Designing a minibinder for the DprA winged helix domain

An arginine, long, flexible and positively charged, sits in a loop of the target, a DprA winged helix domain-containing protein. The surface around it mixes polar and hydrophobic side chains.

The target sequence, which may be one domain of the full protein, is: MDTTDYMILKAIADLRLASPRADQIATHVRLDAEELEARLGILEMEGYIRTRSGEDIPGVTLPGGIFAASITDRGRKALSGNRWQ

The starting design is a 94-residue minibinder: SLSLEELERKVSKIEDPFDRLDVLIGLGIKQGHSFEEIKDVVEELKKVAKDKDELEDAKDYLEWAADRGDFKTEEERKEVRSKISEEIDEKLNQ

Folding the sequences together gives this model.
Amino acid sequence: MDTTDYMILKAIADLRLASPRADQIATHVRLDAEELEARLGILEMEGYIRTRSGEDIPGVTLPGGIFAASITDRGRKALSGNRWQ
Amino acid sequence: SLSLEELERKVSKIEDPFDRLDVLIGLGIKQGHSFEEIKDVVEELKKVAKDKDELEDAKDYLEWAADRGDFKTEEERKEVRSKISEEIDEKLNQ
């Protein structure tokens, strides 16, 4: 997990919501929507998050339709055990 | 901007009723729809929410959406923001 993926995971955890919305996350991490969606896909494949998707809706969903993401227990442990600093 | 009916068609493939209504209301707010236009959908969101966590997530998201909405006046933005908060708080306090 690189520094940018760590920042995304931390932003999801720091929003203190059960299921932060994708456009909220995008505002926090200051990434364009296409990059954010690609990284969320990798984080989900690795089990750190779970995404929710629908049809692509400009202004709300990311380009592939992701509209929300929540952190998993594995994701929370990755933040706690990370040796970035 | 799209009517609520047109926005409803765009979100129709979202299976969970809470998620569908949350996204729908968020879209409407972002496009600058008034509280009167979204009022009935907000009432439906309150009915389908499964627990207080969903209501708190919706409150935060919809307030955030109001801050970013394409409203003609700041008075209209403030009205939508405050009315959304009031409606969800009403349900949270039941």

None of these binders has been made or assayed, and all structures and binding effects are predictions. Each mutant is built from, and compared with, the parent sequence, meaning the best design up to that point. Mutations are always in the binder.

Is binding to the target predicted to be enhanced by D57E? No, it is predicted to be diminished. The mutation lengthens an acidic side chain on helix 4 by one methylene. Neither the starting design nor the mutant docks in a reliable position, so contacts cannot explain the difference.

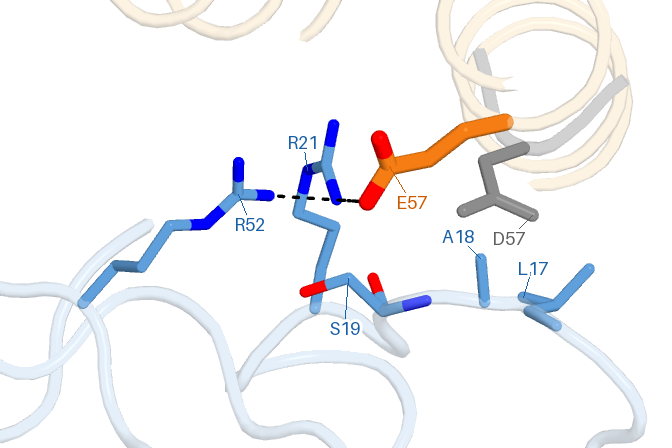
D57E near target L17, A18, S19, R21 and R52, with the old side chain in gray, the new one in orange and target residues in blue. Throughout, dashed lines are the polar contacts of just the one model drawn; the text goes by what most predictions agree on, which may be fewer bonds.

Is D22Y+W64Y worth synthesizing if the goal is tighter binding? No, it is expected to bind worse. Tyrosine replaces both an acid on helix 2 and a larger aromatic residue on helix 4. The binder's placement is uncertain before and after, and the two effects cannot be separated.

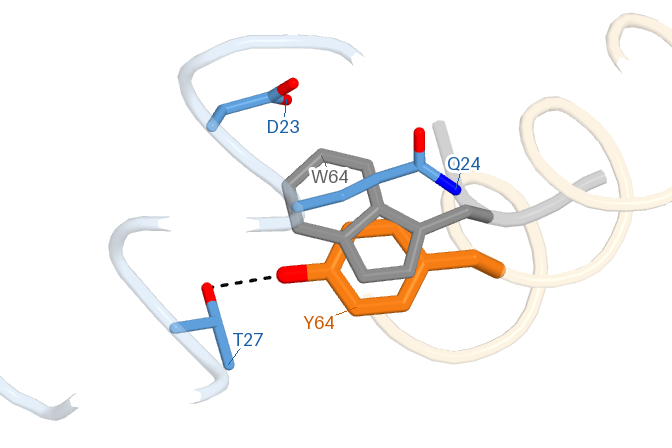
W64Y beside target D23, Q24 and T27.

Does P17E+K30F retain, exceed or fall short of the predicted binding of the parent sequence? It falls short. On helix 2, a rigid proline becomes an acid and a lysine becomes an aromatic residue. No dependable binding mode emerges to show why this hurts.

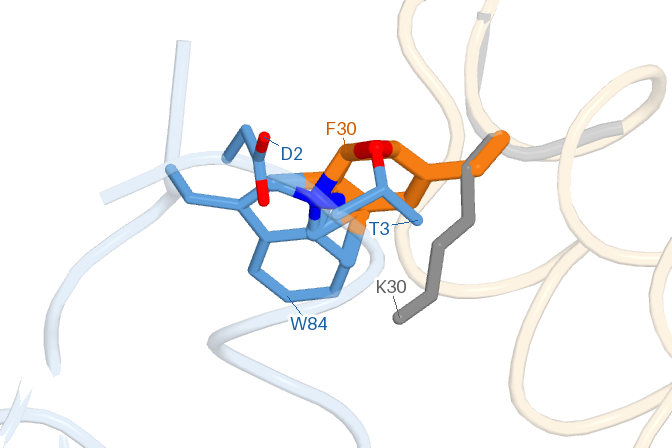
K30F near target D2, T3 and W84, with the old binder laid onto the new pose.

What is D22Q+D57A likely to do to binding? It is predicted to diminish it. Helices 2 and 4 each lose a negative charge, but the complex remains too poorly defined to interpret. The starting design is still the parent sequence.

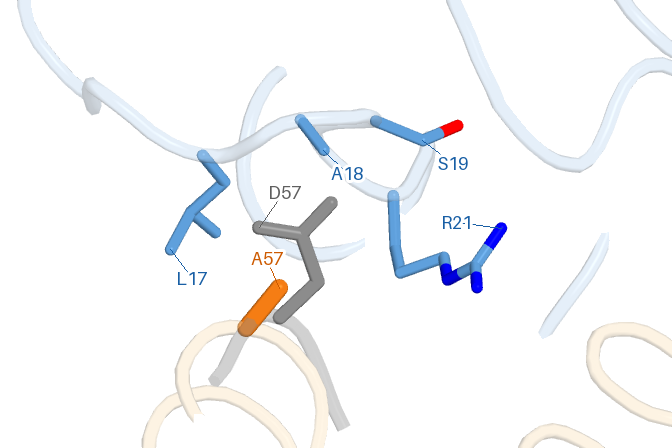
D57A beside target L17, A18, S19 and R21.

Is V23I a poorer binder than the parent sequence? No, it is predicted to be a far better one. The binder now takes a definite position, with I23 on helix 2 resting against target V60 and F67. Isoleucine keeps valine's branched shape and adds one carbon, which plausibly fills this hydrophobic patch well enough to anchor the helix. V23I is carried forward.

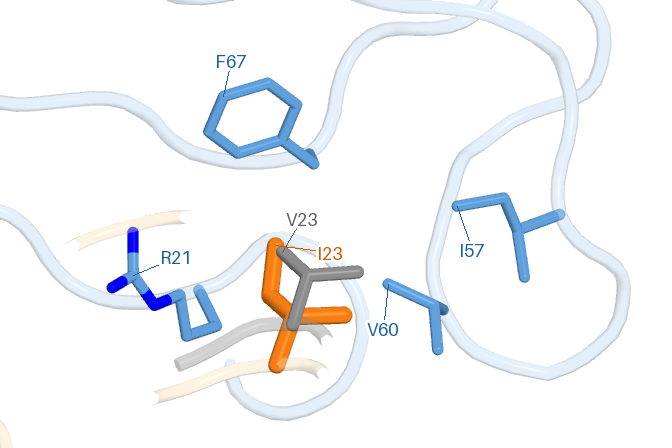
V23I among target R21, I57, V60 and F67.

Would swapping the parent sequence for D57E+A65H improve binding? Yes, an improvement is predicted. On helix 4, D57 lies against target L17 and A18 and hydrogen bonds to the backbone of A18 and S19. E57 instead meets target L15, L17 and Q24 and hydrogen bonds to H28. Position 65 makes no lasting contact as either residue.

The binder also shifts. Its D19 and I23 gain packing against target R21, while D19 gives up target F67 and a salt bridge to R52, and binder K30 loses its salt bridge to target D23. The contacts point toward E57, but D57E alone is harmful in the starting design, so the gain may depend on I23, H65 or both. Both mutations join the parent sequence.

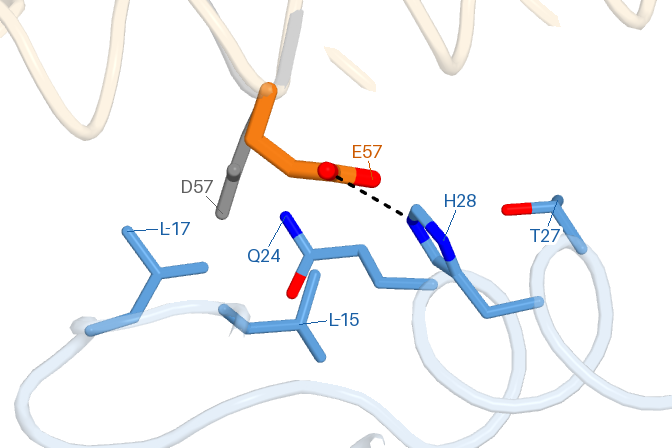
D57E near target L15, L17, Q24 and H28, with the old binder laid onto the new pose.

Does K13D enhance predicted binding? No, it greatly diminishes it. K13, in a binder loop, lies against target E55, and the mutant has no clear docking position. Aspartate would put one negative charge beside another, so repulsion is a reasonable explanation.

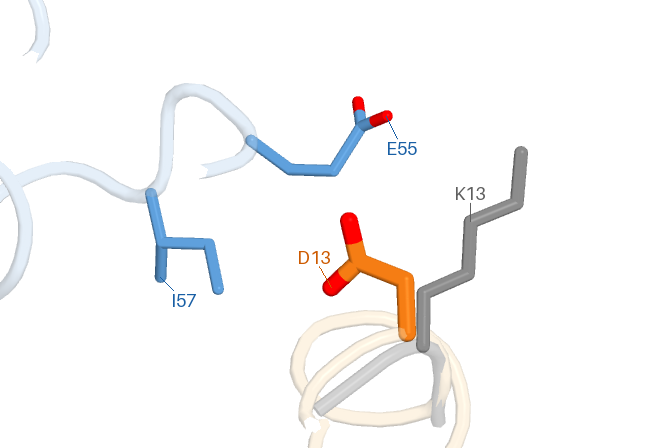
K13D overlaid on the earlier pose, near target E55 and I57.

Is E54D worth making for tighter binding? No, it is expected to bind much worse. This helix 4 residue only grazes target L17 at either length, but the mutant loses the hydrogen bond between binder E57 and target H28. The harm may be indirect, and the contacts do not fully explain its size.

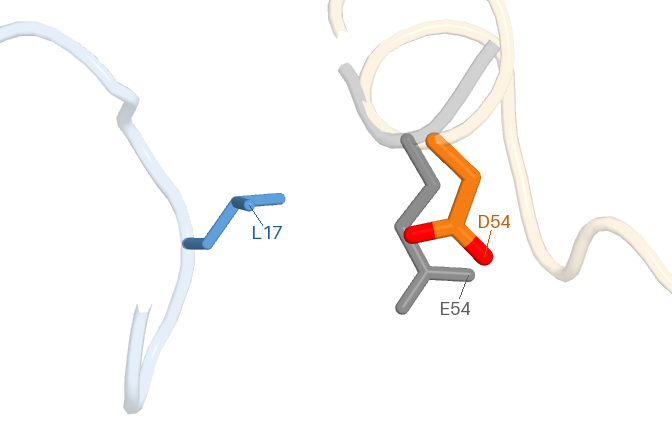
E54D beside target L17.

Does D19P+R68H match, exceed or fall short of the parent sequence? Its predicted binding falls far short. D19 on helix 2 packs and forms a salt bridge with target R21, whereas R68 on helix 4 has no consistent partner. The mutant cannot be placed reliably. Proline removes the charge and may disturb the helix, making D19P the likelier cause, though it is not isolated here.

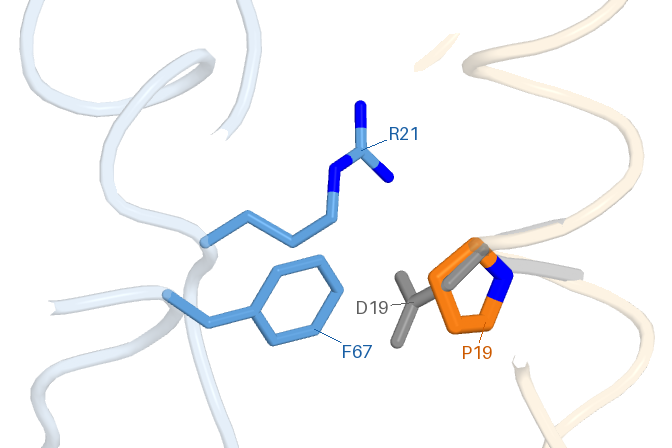
D19P overlaid on the earlier pose, near target R21 and F67.

What is D22E+I23V likely to do to binding? A large loss is predicted. On helix 2, D22 forms a salt bridge with target R21, and I23 nestles against target R21, V60 and F67. The defined binding mode disappears. Restoring valine undoes the earlier gain and could be enough to explain this, so the effect of the longer acid remains unknown.

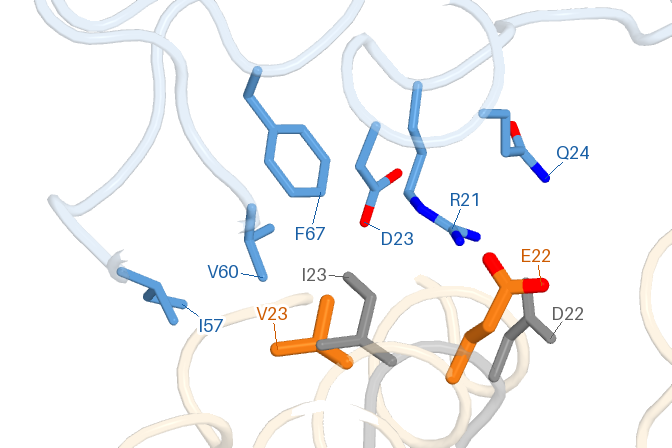
D22E+I23V overlaid on the earlier pose, near target R21, D23, V60 and F67.

Is F18D+L27Y a poorer binder than the parent sequence? Yes, it is predicted to be far poorer, with no settled position. On helix 2 of the parent sequence, F18 only brushes target R21 and Q24, while L27 presses on target V60. Tyrosine may fit badly there, or losing the phenylalanine may unsettle the binder itself.

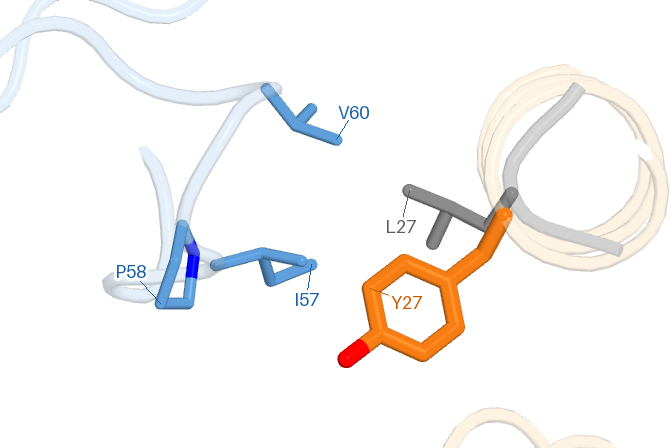
L27Y overlaid on the earlier pose, near target I57, P58 and V60.

Would moving to D53W+E57H improve binding? No, a major setback is predicted. On helix 4, D53 makes only glancing contact with target R16 and L17, while E57 packs into the site and hydrogen bonds to target H28. Docking becomes uncertain with rings in place of these acids, perhaps through crowding or lost charge, and either mutation could be responsible.

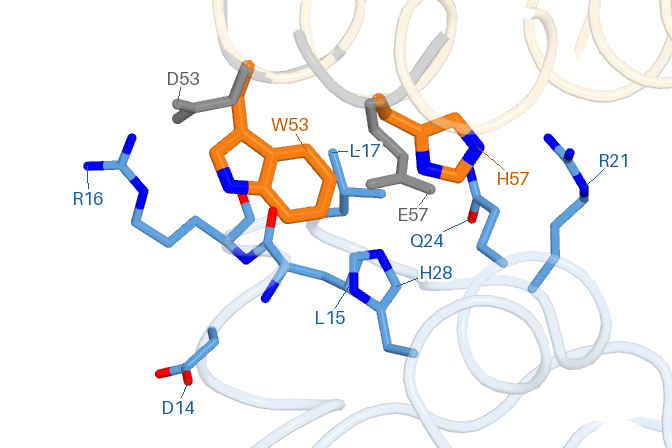
D53W+E57H overlaid on the earlier pose, near target L15, R16, L17, Q24 and H28.

Is binding enhanced by D19A? No, it is predicted to be sharply diminished. Alanine removes the carboxylate that pairs with target R21, and the binder no longer docks convincingly. Because alanine is small and suits helices, this single mutation suggests that the lost interaction itself is what matters.

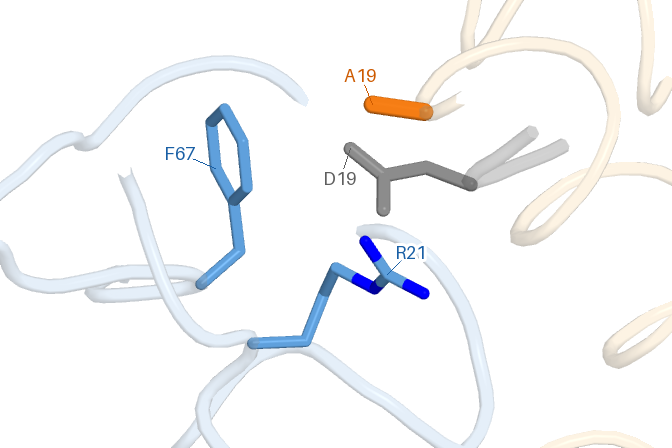
D19A beside target R21 and F67.

Is D19I worth synthesizing for higher affinity? No, its computed binding is much worse, and its placement is unreliable. Isoleucine could in principle pack along target R21 as aspartate does, but it cannot form the salt bridge. Hydrophobic surface appears to be no substitute for charge here.

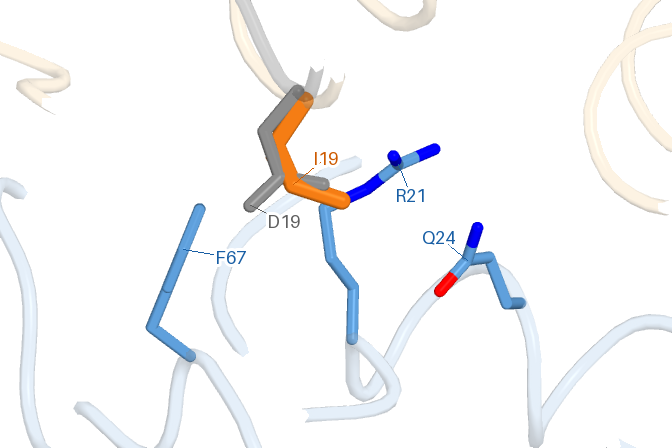
D19I overlaid on the earlier pose, near target R21, Q24 and F67.

Does D19W+R68I retain, exceed or fall short of the parent sequence's binding? It is predicted to fall far short, with no trustworthy arrangement on the target. Tryptophan offers target R21 an aromatic face in place of an acid, which apparently does not compensate. Binder R68 has no stable contact to lose, though its mutation may still contribute.

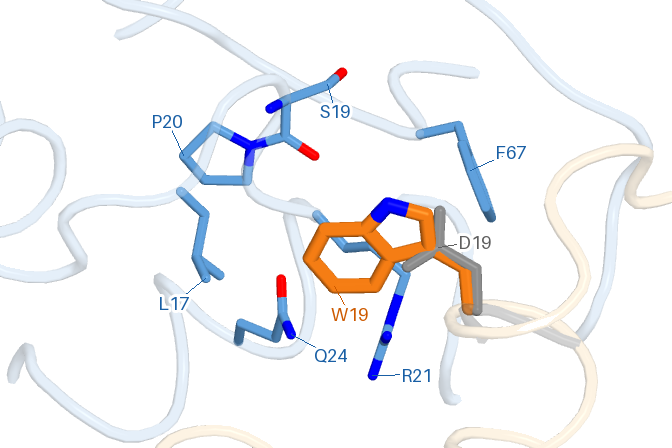
D19W overlaid on the earlier pose, near target S19, P20, R21 and F67.

What is I14T likely to do to binding? It is predicted to weaken it greatly. From its loop, binder I14 contacts target I57 and F67, adjoining the patch that binder I23 covers. Threonine is also branched but is smaller and polar, and the loss of a defined complex suggests that this patch needs nonpolar cover.

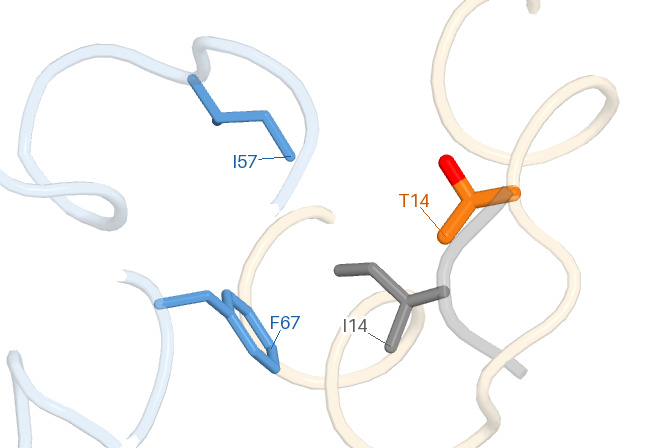
I14T overlaid on the earlier pose, near target I57 and F67.

Is D19H a poorer binder than the parent sequence? Yes, by a wide predicted margin, and its docking is ambiguous. Histidine can hydrogen bond but has no negative charge to offer target R21. Its result agrees with those for proline, alanine, isoleucine and tryptophan, all of which remove the salt bridge.

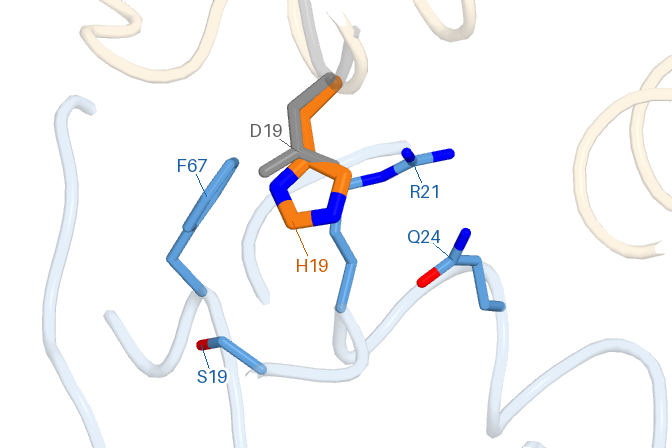
D19H overlaid on the earlier pose, near target S19, R21, Q24 and F67.

Would replacing the parent sequence with the D60N mutant improve binding? Yes, an improvement is expected. D60 on helix 4 hardly reaches target H28, whereas N60 hydrogen bonds to target T27 and H28. Asparagine is about the same size, but its neutral amide can donate hydrogen bonds as well as accept them, which probably suits these partners. D60N is carried forward.

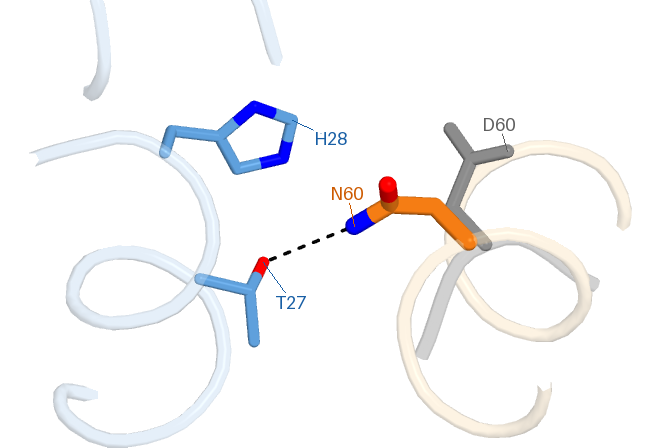
D60N beside target T27 and H28.

Is binding enhanced by E57N? No, it is predicted to be essentially unaltered. N57 keeps the packing against target L15 and L17, loses Q24 and the hydrogen bond to H28, and gains a hydrogen bond to the backbone of L15. Binder E56 also picks up a salt bridge with target R16. The gains and losses seem to cancel, and the parent sequence keeps E57.

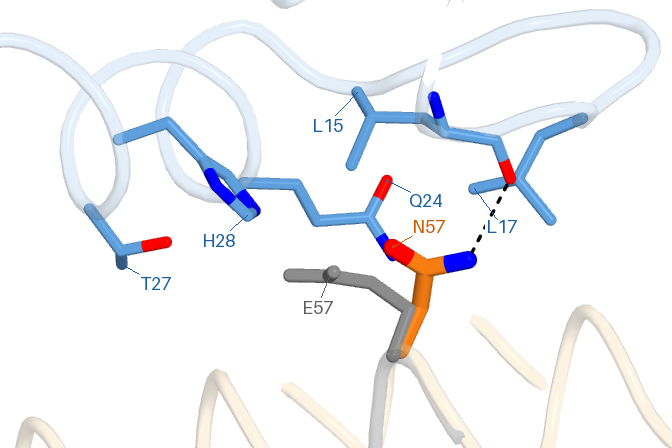
E57N among target L15, L17, Q24, T27 and H28.

The best design overall is V23I+D57E+D60N+A65H, which has a confidently modelled interface and is predicted to bind far better than the starting design. Its sequence is: SLSLEELERKVSKIEDPFDRLDILIGLGIKQGHSFEEIKDVVEELKKVAKDKDELEEAKNYLEWHADRGDFKTEEERKEVRSKISEEIDEKLNQ

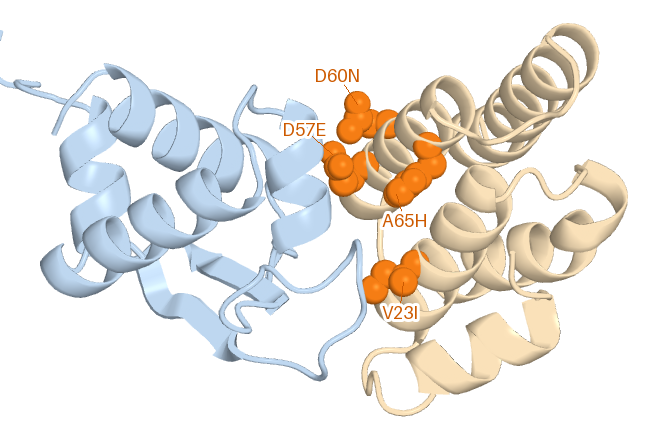
The whole final complex, with the target in pale blue, the binder in pale orange and the side chains that differ from the start as orange spheres.

The predictions favor a binder that covers the target's hydrophobic patch with aliphatic side chains: I14 against target I57 and F67, I23 against V60 and F67, and L27 against V60. Beside that patch, they favor aspartates at binder positions 19 and 22, both paired with target R21, with the firmer evidence at 19. Binder K13 suits the neighborhood of target E55.

Along helix 4, the predictions favor polar side chains that hydrogen bond, with asparagine at 60 for target T27 and H28, and glutamate or asparagine at 57 beside target L15 and L17. In the final model, binder D53 also rests on target R16, binder Y61 packs against target D23 and Q24 and hydrogen bonds to D23, and binder W64 lies on target T27, although no single mutation tests these residues.

The changes to avoid, by these predictions, are valine at binder position 23, threonine at 14, an acid at 13 and loss of the acid at 19. Shortening E54 is also disfavored, even though that residue scarcely meets the target.